# Mutating a minibinder against a Bacillales acyl-CoA thioester hydrolase

The target was an acyl-CoA thioester hydrolase from Bacillales.

Target sequence: MRLPAYITDFDKWKNGFTFSSEVRVRFSETDAFGHVNNKNALVYFEDARLEYFSSLGLMQKWADADFETMIVAADLQCDYVRQIKFNEQLRVYVKVEKLGSSSLDLHYLVLNQDQEVCLTGRGAIVQIGKESGKAVPWNEEMRQALKGEMVCS

Starting binder sequence: SRFTREELYALGFRIAEDFRRRNGRYPQSAFIRADGRSLRLRRQPDGSVILTYRDRDGNTSRVRLVPR

Predicted starting complex, target first:
């Protein structure tokens, strides 16, 4: 597999993941021939991202309509390595690779039941004020959660 | 037969439109790579998006998405 630019050392990069979620590829997600041709990495990444931020206690804040900030996706990179088929069991890994003052870079890895790489990806997330539309720095609680303080607990 | 030109364009179109529905605008950029082929999406100053397909030999083609 040729490495995308955001991955320098695959084994080191892979070993840095600690959060994952499971996905079973359902028949309704396939075409008439059982192939996942129209499912895109965006959906797998978004669902895993939501579960990841929920595990950090952050989605409860952003899901509150009265909370003053929200997160938005700024970009996406995706490398399709292996086709995903009906009835495969996927594990979607998510980590913060880089944390800025009001942004972060998420990296993603998708493995199938045979531990084969199906997808890799990354995307920038930015916190913005709901009324201002401008970037808002992470507060200290958020910063500690995003730095992986949860790994020890 | 995976990720033909047509499949990558369709995937890129779906990604761009799903992002627009969720965020009110096309993404600033996106890059999809599969089987030595790639699709790059870049938002233009006028709010439209250029999708650039590149095959294994480096030949390119383009599609423009216009919002509204």
């Amino acid at each position: 597999m040729r490495l995308p630019a955001y991955i320098t050392d695959f084994d080191k990069w892979k070993n840095g993941f600690t959060f994952s979620s499971e996905v079973r590829v359902r028949f309704s997600e396939t075409d008439a021939f059982g192939h996942v041709n129209n499912k895109n990495a965006l959906v797998y990444f978004e669902d895993a991202r939501l579960e990841y931020f929920s595990s950090l206690g952050l989605m409860q804040k952003w899901a509150d309509a009265d909370f003053e900030t929200m997160i938005v996706a700024a970009d996406l990179q995706c490398d399709y390595v292996r086709q995903i088929k009906f009835n495969e069991q996927l594990r979607v890994y998510v980590k913060v690779e880089k944390l800025g003052s009001s942004s972060l870079d998420l990296h993603y890895l998708v493995l199938n039941q045979d531990q084969e790489v199906c997808l890799t990806g990354r995307g920038a997330i930015v916190q913005i004020g709901k009324e201002s539309g401008k970037a808002v720095p992470w507060n200290e609680e958020m910063r500690q959660a995003l730095k992986g303080e949860m790994v020890c607990s | 037969s995976r990720f033909t030109r047509e499949e990558l364009y369709a995937l890129g179109f779906r990604i761009a439109e799903d992002f627009r529905r969720r965020n009110g605008r096309y993404p600033q950029s996106a890059f999809i790579r599969a089987d030595g082929r790639s699709l790059r999406l870049r938002r233009q100053p006028d709010g439209s998006v250029i999708l650039t397909y590149r095959d294994r030999d480096g030949n390119t083609s383009r599609v423009r998405l216009v919002p509204r």

All structures and binding effects described here were computed, and would need confirming at the bench.

## 1. F31->M + I32->M

The predicted effect of F31->M + I32->M was negative relative to the starting design, our initial reference. Both residues lay in the binder's first strand, where F31 made backbone hydrogen bonds with target L76 and C78 and rested against Q77, while I32 contacted target Y80. The mutant could not be placed reliably. Flexible methionines may have supported this strand pairing less well, though neither mutation could be blamed individually.

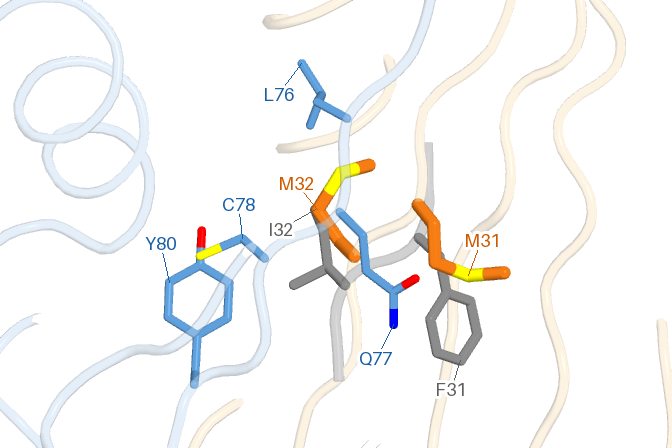
F31->M + I32->M near target L76, Q77, C78 and Y80, with old side chains in gray, new ones in orange and target residues in blue. The close-ups each come from a single predicted structure, whose polar contacts are dashed; the discussion ignores those that don't recur across predictions.

## 2. F31->E + V49->L

F31->E + V49->L had a strongly negative predicted effect. Glutamate put a charge where the binder's ring had lain against target Q77, whereas V49, in the third strand, had no persistent target contact. No trustworthy binding mode emerged. Losing a hydrophobic side chain in the pairing strand was a plausible cause, but leucine could also have disturbed the binder's fold.

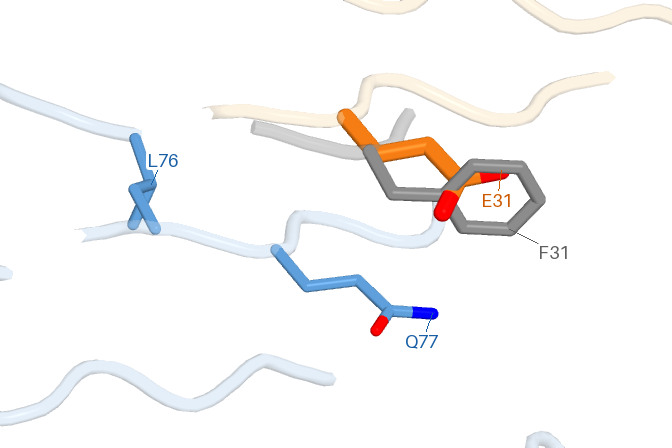
F31->E beside target L76 and Q77.

## 3. F3->V

With F3->V, the prediction was negative. F3, in the binder's N-terminal loop, had leaned on target Y80, and the valine mutant's position on the target was uncertain. I inferred that the small, branched side chain could not replace the broad surface that phenylalanine offered the tyrosine.

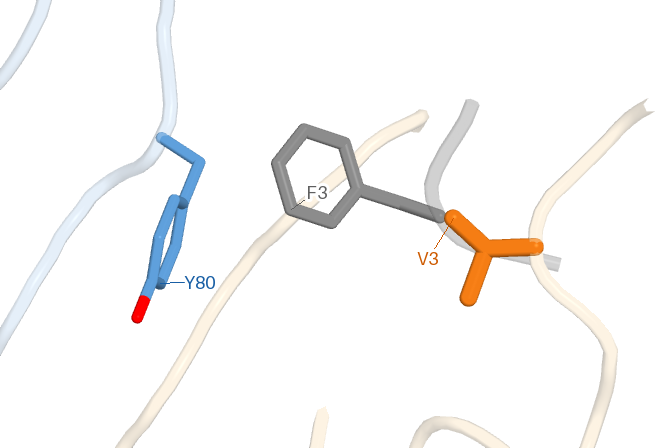
F3->V next to target Y80.

## 4. R2->Y + R33->I

For R2->Y + R33->I, the computed effect was strongly negative. Binder R2, in the N-terminal loop, had contacted target Q83. R33, in the first strand, had paired its backbone with target C78 and Y80, formed a salt bridge with D79, lain against P4 and hydrogen-bonded to the backbone of the target's own R2. Isoleucine could supply none of arginine's polar side-chain interactions, which may explain why no reliable complex emerged, although the tyrosine's share was unknown.

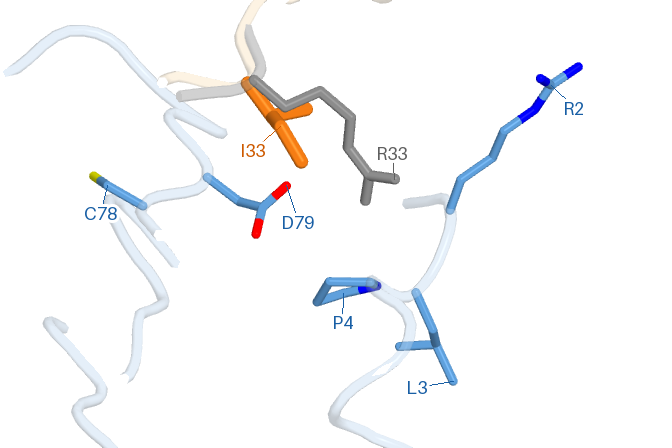
R33->I, laid onto the reference pose, with target R2, L3, P4, C78 and D79.

## 5. L11->F

L11->F gave a negative predicted effect. From the binder's helix, L11 had reached target Y80, the same ring contacted by binder F3, I32 and A34. Phenylalanine kept the hydrophobic character, yet left the binding mode unresolved. Perhaps this well-occupied patch had little room for a larger, more rigid side chain.

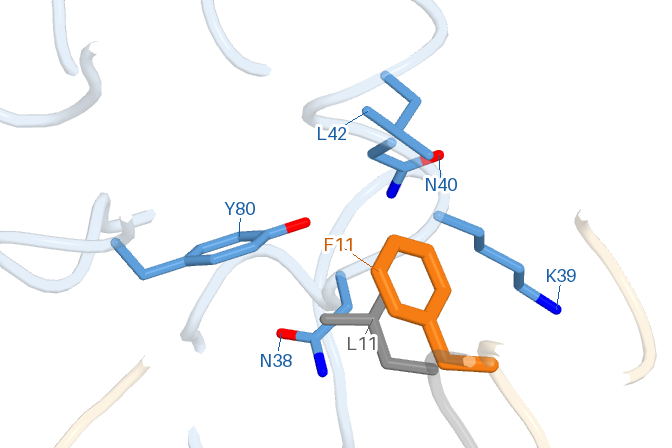
L11->F among target N38, K39, N40, L42 and Y80.

## 6. N23->Q

The predicted effect of N23->Q was strongly positive, and this mutant became the reference. The asparagine, in the binder's helix, had only grazed target V72 and A73. Glutamine settled against V72 and hydrogen-bonded to the A73 backbone, so its extra methylene apparently brought the amide within reach of a partner.

Elsewhere, binder L11 gained contact with target K39, binder R14 came close to that lysine's like charge, and binder R2 slipped off target Q83.

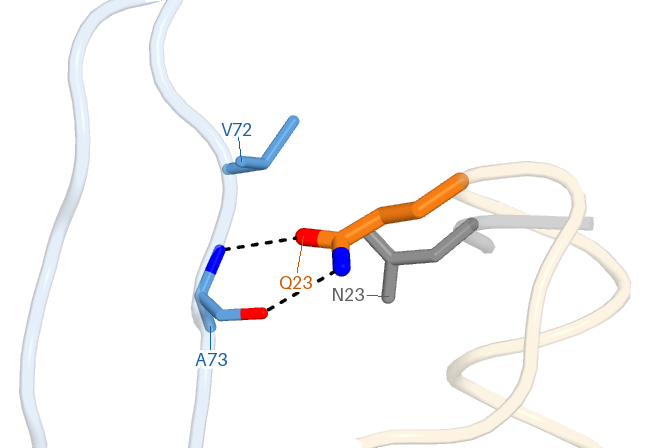
N23->Q beside target V72 and A73.

## 7. P27->D + S29->G

P27->D + S29->G came out strongly negative in the prediction, and the N23->Q reference stayed. P27, in the loop before the binder's first strand, had brushed target A74, while S29, in that strand, had shared a backbone hydrogen bond with target L76. The mutant found no dependable placement. Removing a proline and introducing a glycine both free the backbone, which may have loosened the start of the strand.

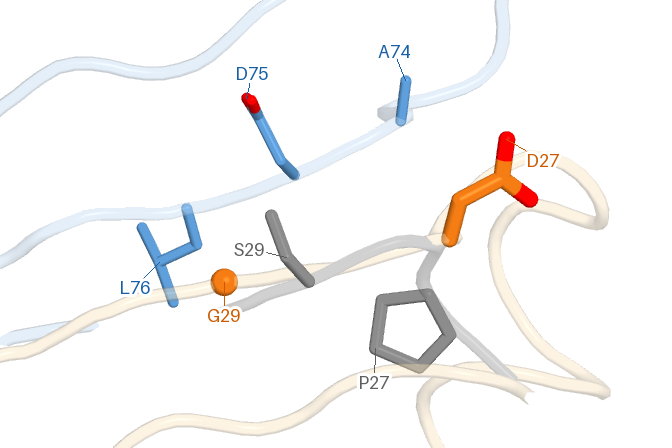
P27->D + S29->G, laid onto the reference pose, near target A74, D75 and L76.

## 8. F3->H + E7->N

A negative effect was predicted for F3->H + E7->N. In the reference, binder F3 sat against both target N38 and Y80, but histidine merely skimmed Y80. In the helix, E7 had been marginally in touch with target N38, and asparagine made no lasting contact. Together with F3->V, this suggested that position 3 preferred a large nonpolar ring, though E7->N may have contributed.

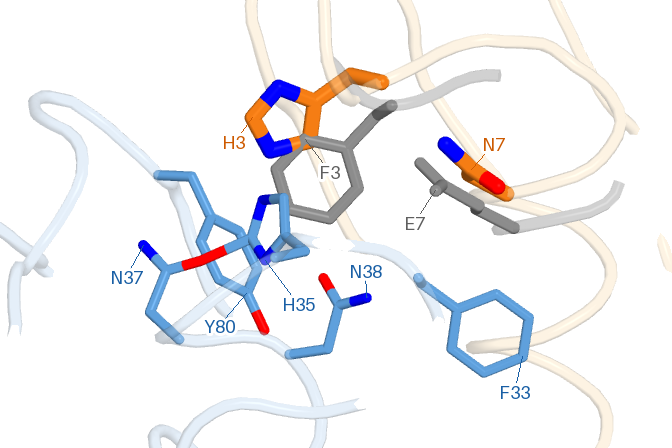
F3->H + E7->N near target F33, H35, N37, N38 and Y80.

## 9. R2->H + A30->G

For R2->H + A30->G, the prediction was sharply negative. The mutated residues themselves changed little at the interface: binder position 2 still only grazed target Q83, and position 30 target L76. However, the backbone hydrogen bonds from binder Q28 to target A74 and from binder S29 to target L76 disappeared. Glycine favors strands poorly and may have frayed this end of the pairing, but it was not tested alone.

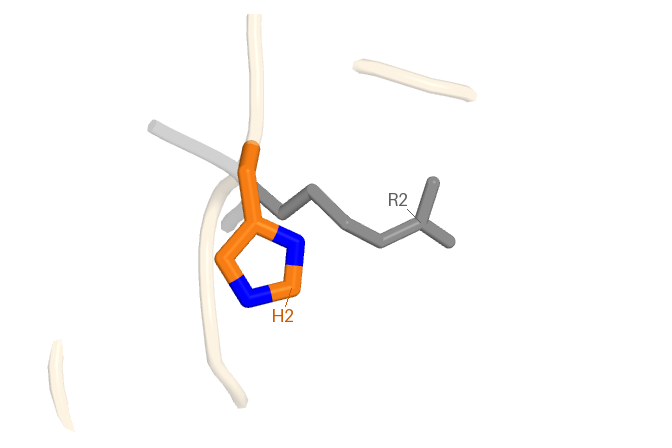
R2->H, with no target residue close enough to be drawn.

## 10. F19->L + F31->L

F19->L + F31->L produced a strongly negative computed effect. In the binder's helix, F19 had rested on target A73, and the shorter leucine lost that contact. L31 preserved the backbone bonds to target L76 and C78 and the contact with Q77. The binder also shifted, drawing I15 off target L76 and R14 away from target K39. These changes pointed toward the helix and position 19, without isolating it.

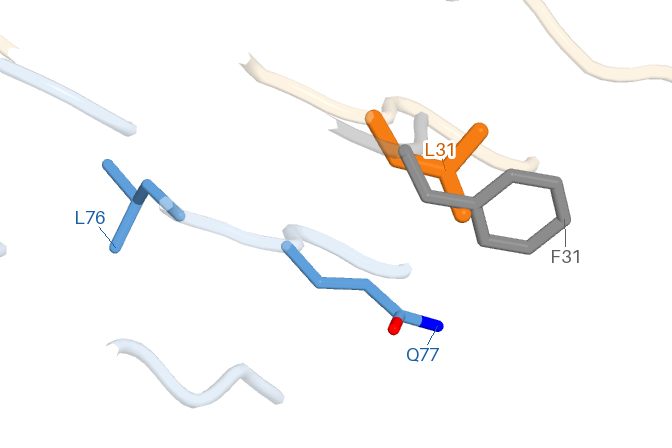
F31->L beside target L76 and Q77.

## 11. P27->E + R33->L

The prediction for P27->E + R33->L was also strongly negative. Binder R33 had paired with target C78 and Y80 and formed a salt bridge with D79, despite lying near the positive charge of target R2. The mutant docked differently: L33 ended up brushing target A74 and D75, while E27, replacing the loop proline near A74, made a backbone bond with target Y80. The arginine's salt bridge may have helped fix the strand's alignment, though losing the proline could also have mattered.

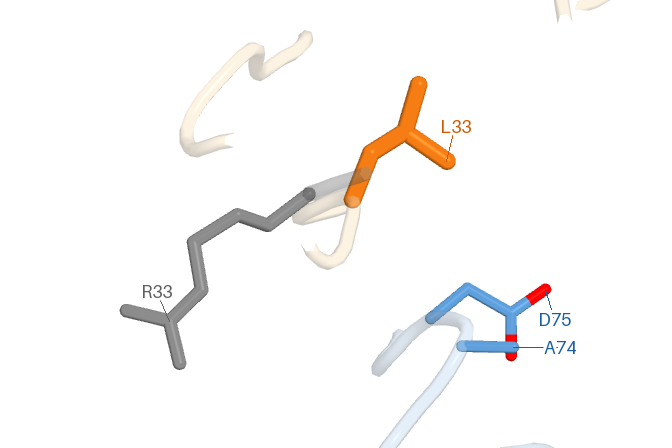
R33->L near target A74 and D75, with the old binder laid onto the new pose.

## 12. F31->I

F31->I was predicted to be essentially neutral, and the reference was kept. Isoleucine maintained the backbone bonds with target L76 and C78 and still lay against Q77. An aromatic ring therefore seemed unnecessary at binder position 31, where a hydrophobic, strand-favoring side chain sufficed.

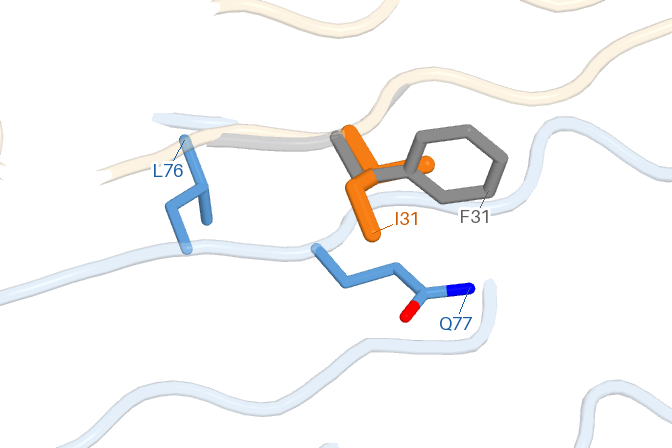
F31->I beside target L76 and Q77.

## 13. F3->T + R33->M

The computed effect of F3->T + R33->M was strongly negative, and the complex could not be modelled with confidence. Threonine removed the binder's ring from target N38 and Y80. Methionine kept much of arginine's length but lacked the charge to pair with target D79. Either loss could have been responsible, and both echoed earlier mutants at these positions.

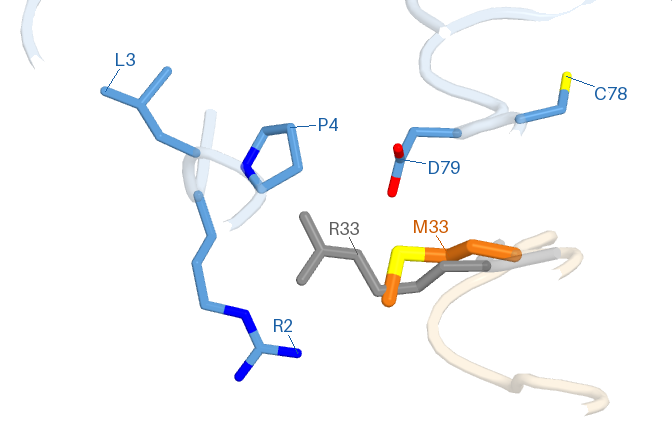
R33->M, laid onto the reference pose, with target R2, L3, P4, C78 and D79.

## 14. S1->N + A30->M

S1->N + A30->M was strongly negative in the calculation. The binder's N-terminal serine had made a backbone hydrogen bond to target Q83, whereas asparagine only skimmed target Y80 through Q83. In the first strand, methionine turned alanine's glancing contact with target L76 into a firm one. However, binder I15 lost L76, and binder D18 came near the like charge of target E46. Methionine may have displaced the helix from L76, though the terminal mutation's part could not be separated.

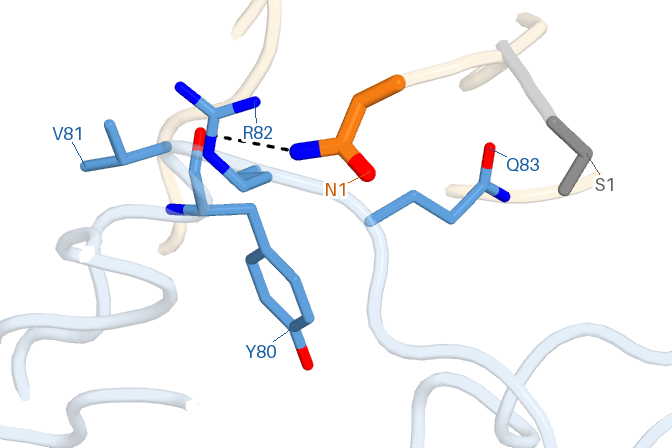
S1->N near target Y80, V81, R82 and Q83, with the old binder laid onto the new pose.

## 15. R14->Q + Q28->R

R14->Q + Q28->R had a positive predicted effect and became the reference, with N23->Q retained. In the binder's helix, glutamine kept R14's contact with target K39 while removing the opposing positive charge. In the loop, R28 kept the backbone bond with target A74 and added a salt bridge to D75. Binder F19 also gained contact with target L76. Both mutations improved the charge match, so either or both may have helped.

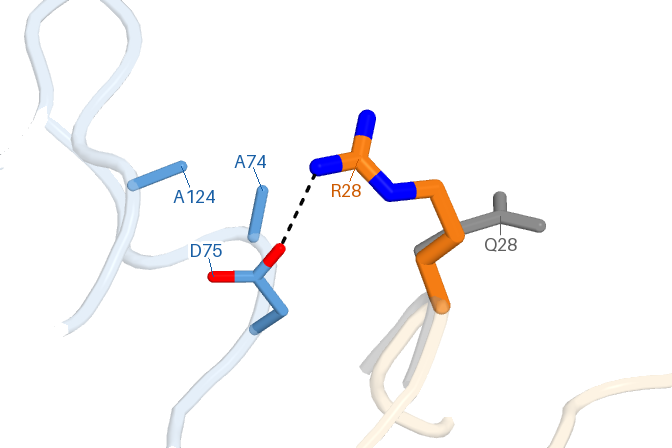
Q28->R with target A74, D75 and A124.

## 16. D18->F

For D18->F, the predicted effect was positive, and the mutation was carried forward. The aspartate, in the binder's helix, had made no consistent target contact. Phenylalanine lay against target L42 and E46, and binder R22 also settled against E46. The ring probably helped by covering nonpolar surface on the target's helix, and removing an acid near E46 may have added to the gain.

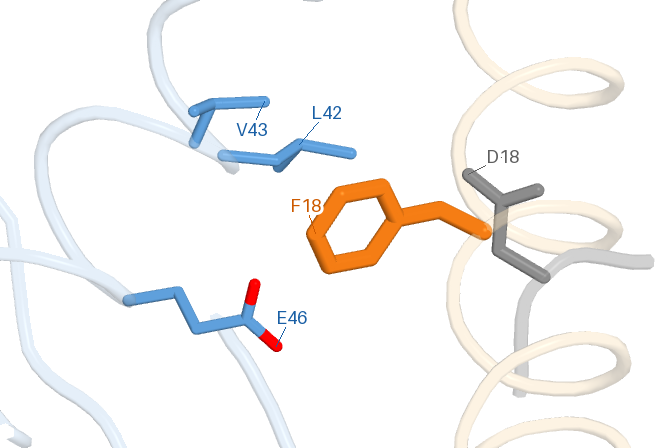
D18->F beside target L42, V43 and E46.

## The resulting design

The best design carried R14->Q + D18->F + N23->Q + Q28->R. Its predicted binding was much better than that of the start, and its interface was modelled with confidence.

Final binder sequence: SRFTREELYALGFQIAEFFRRRQGRYPRSAFIRADGRSLRLRRQPDGSVILTYRDRDGNTSRVRLVPR

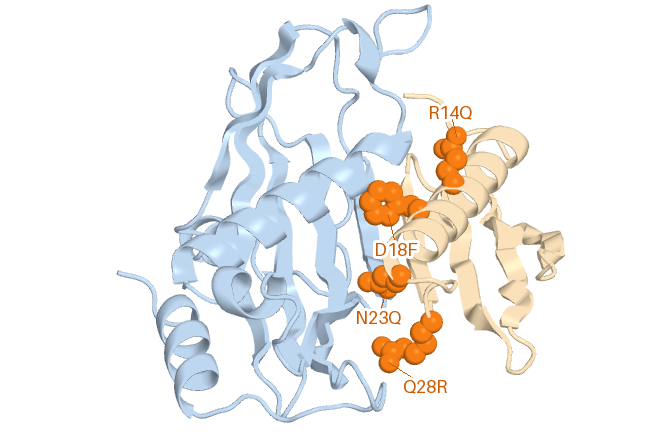
The whole final complex, with the target in pale blue, the binder in pale orange and the side chains that differ from the start as orange spheres.

## What this target wants from a binder

The predictions favored backbone pairing along target A74, L76, C78 and Y80, supplied by binder positions 28, 29, 31 and 33. Position 31 accepted phenylalanine or isoleucine, and arginines at 28 and 33 matched target D75 and D79. Target Y80 was surrounded by the binder's nonpolar F3, L11, I32 and A34.

Along the binder's helix, the models favored a neutral glutamine at 14 beside target K39, hydrophobic I15 and F18 over target L42, F19 on target A73, and R22 paired with target E46. The largest predicted gain came from glutamine at 23, long enough to hydrogen-bond to the target's A73 backbone.

The predictions argued against smaller or more polar residues at binder position 3 and a bulkier ring at 11. On evidence from paired mutations only, they also discouraged glycine in the pairing strand, methionine at 30, a charge at 31, shortening F19, and replacing P27 or R33.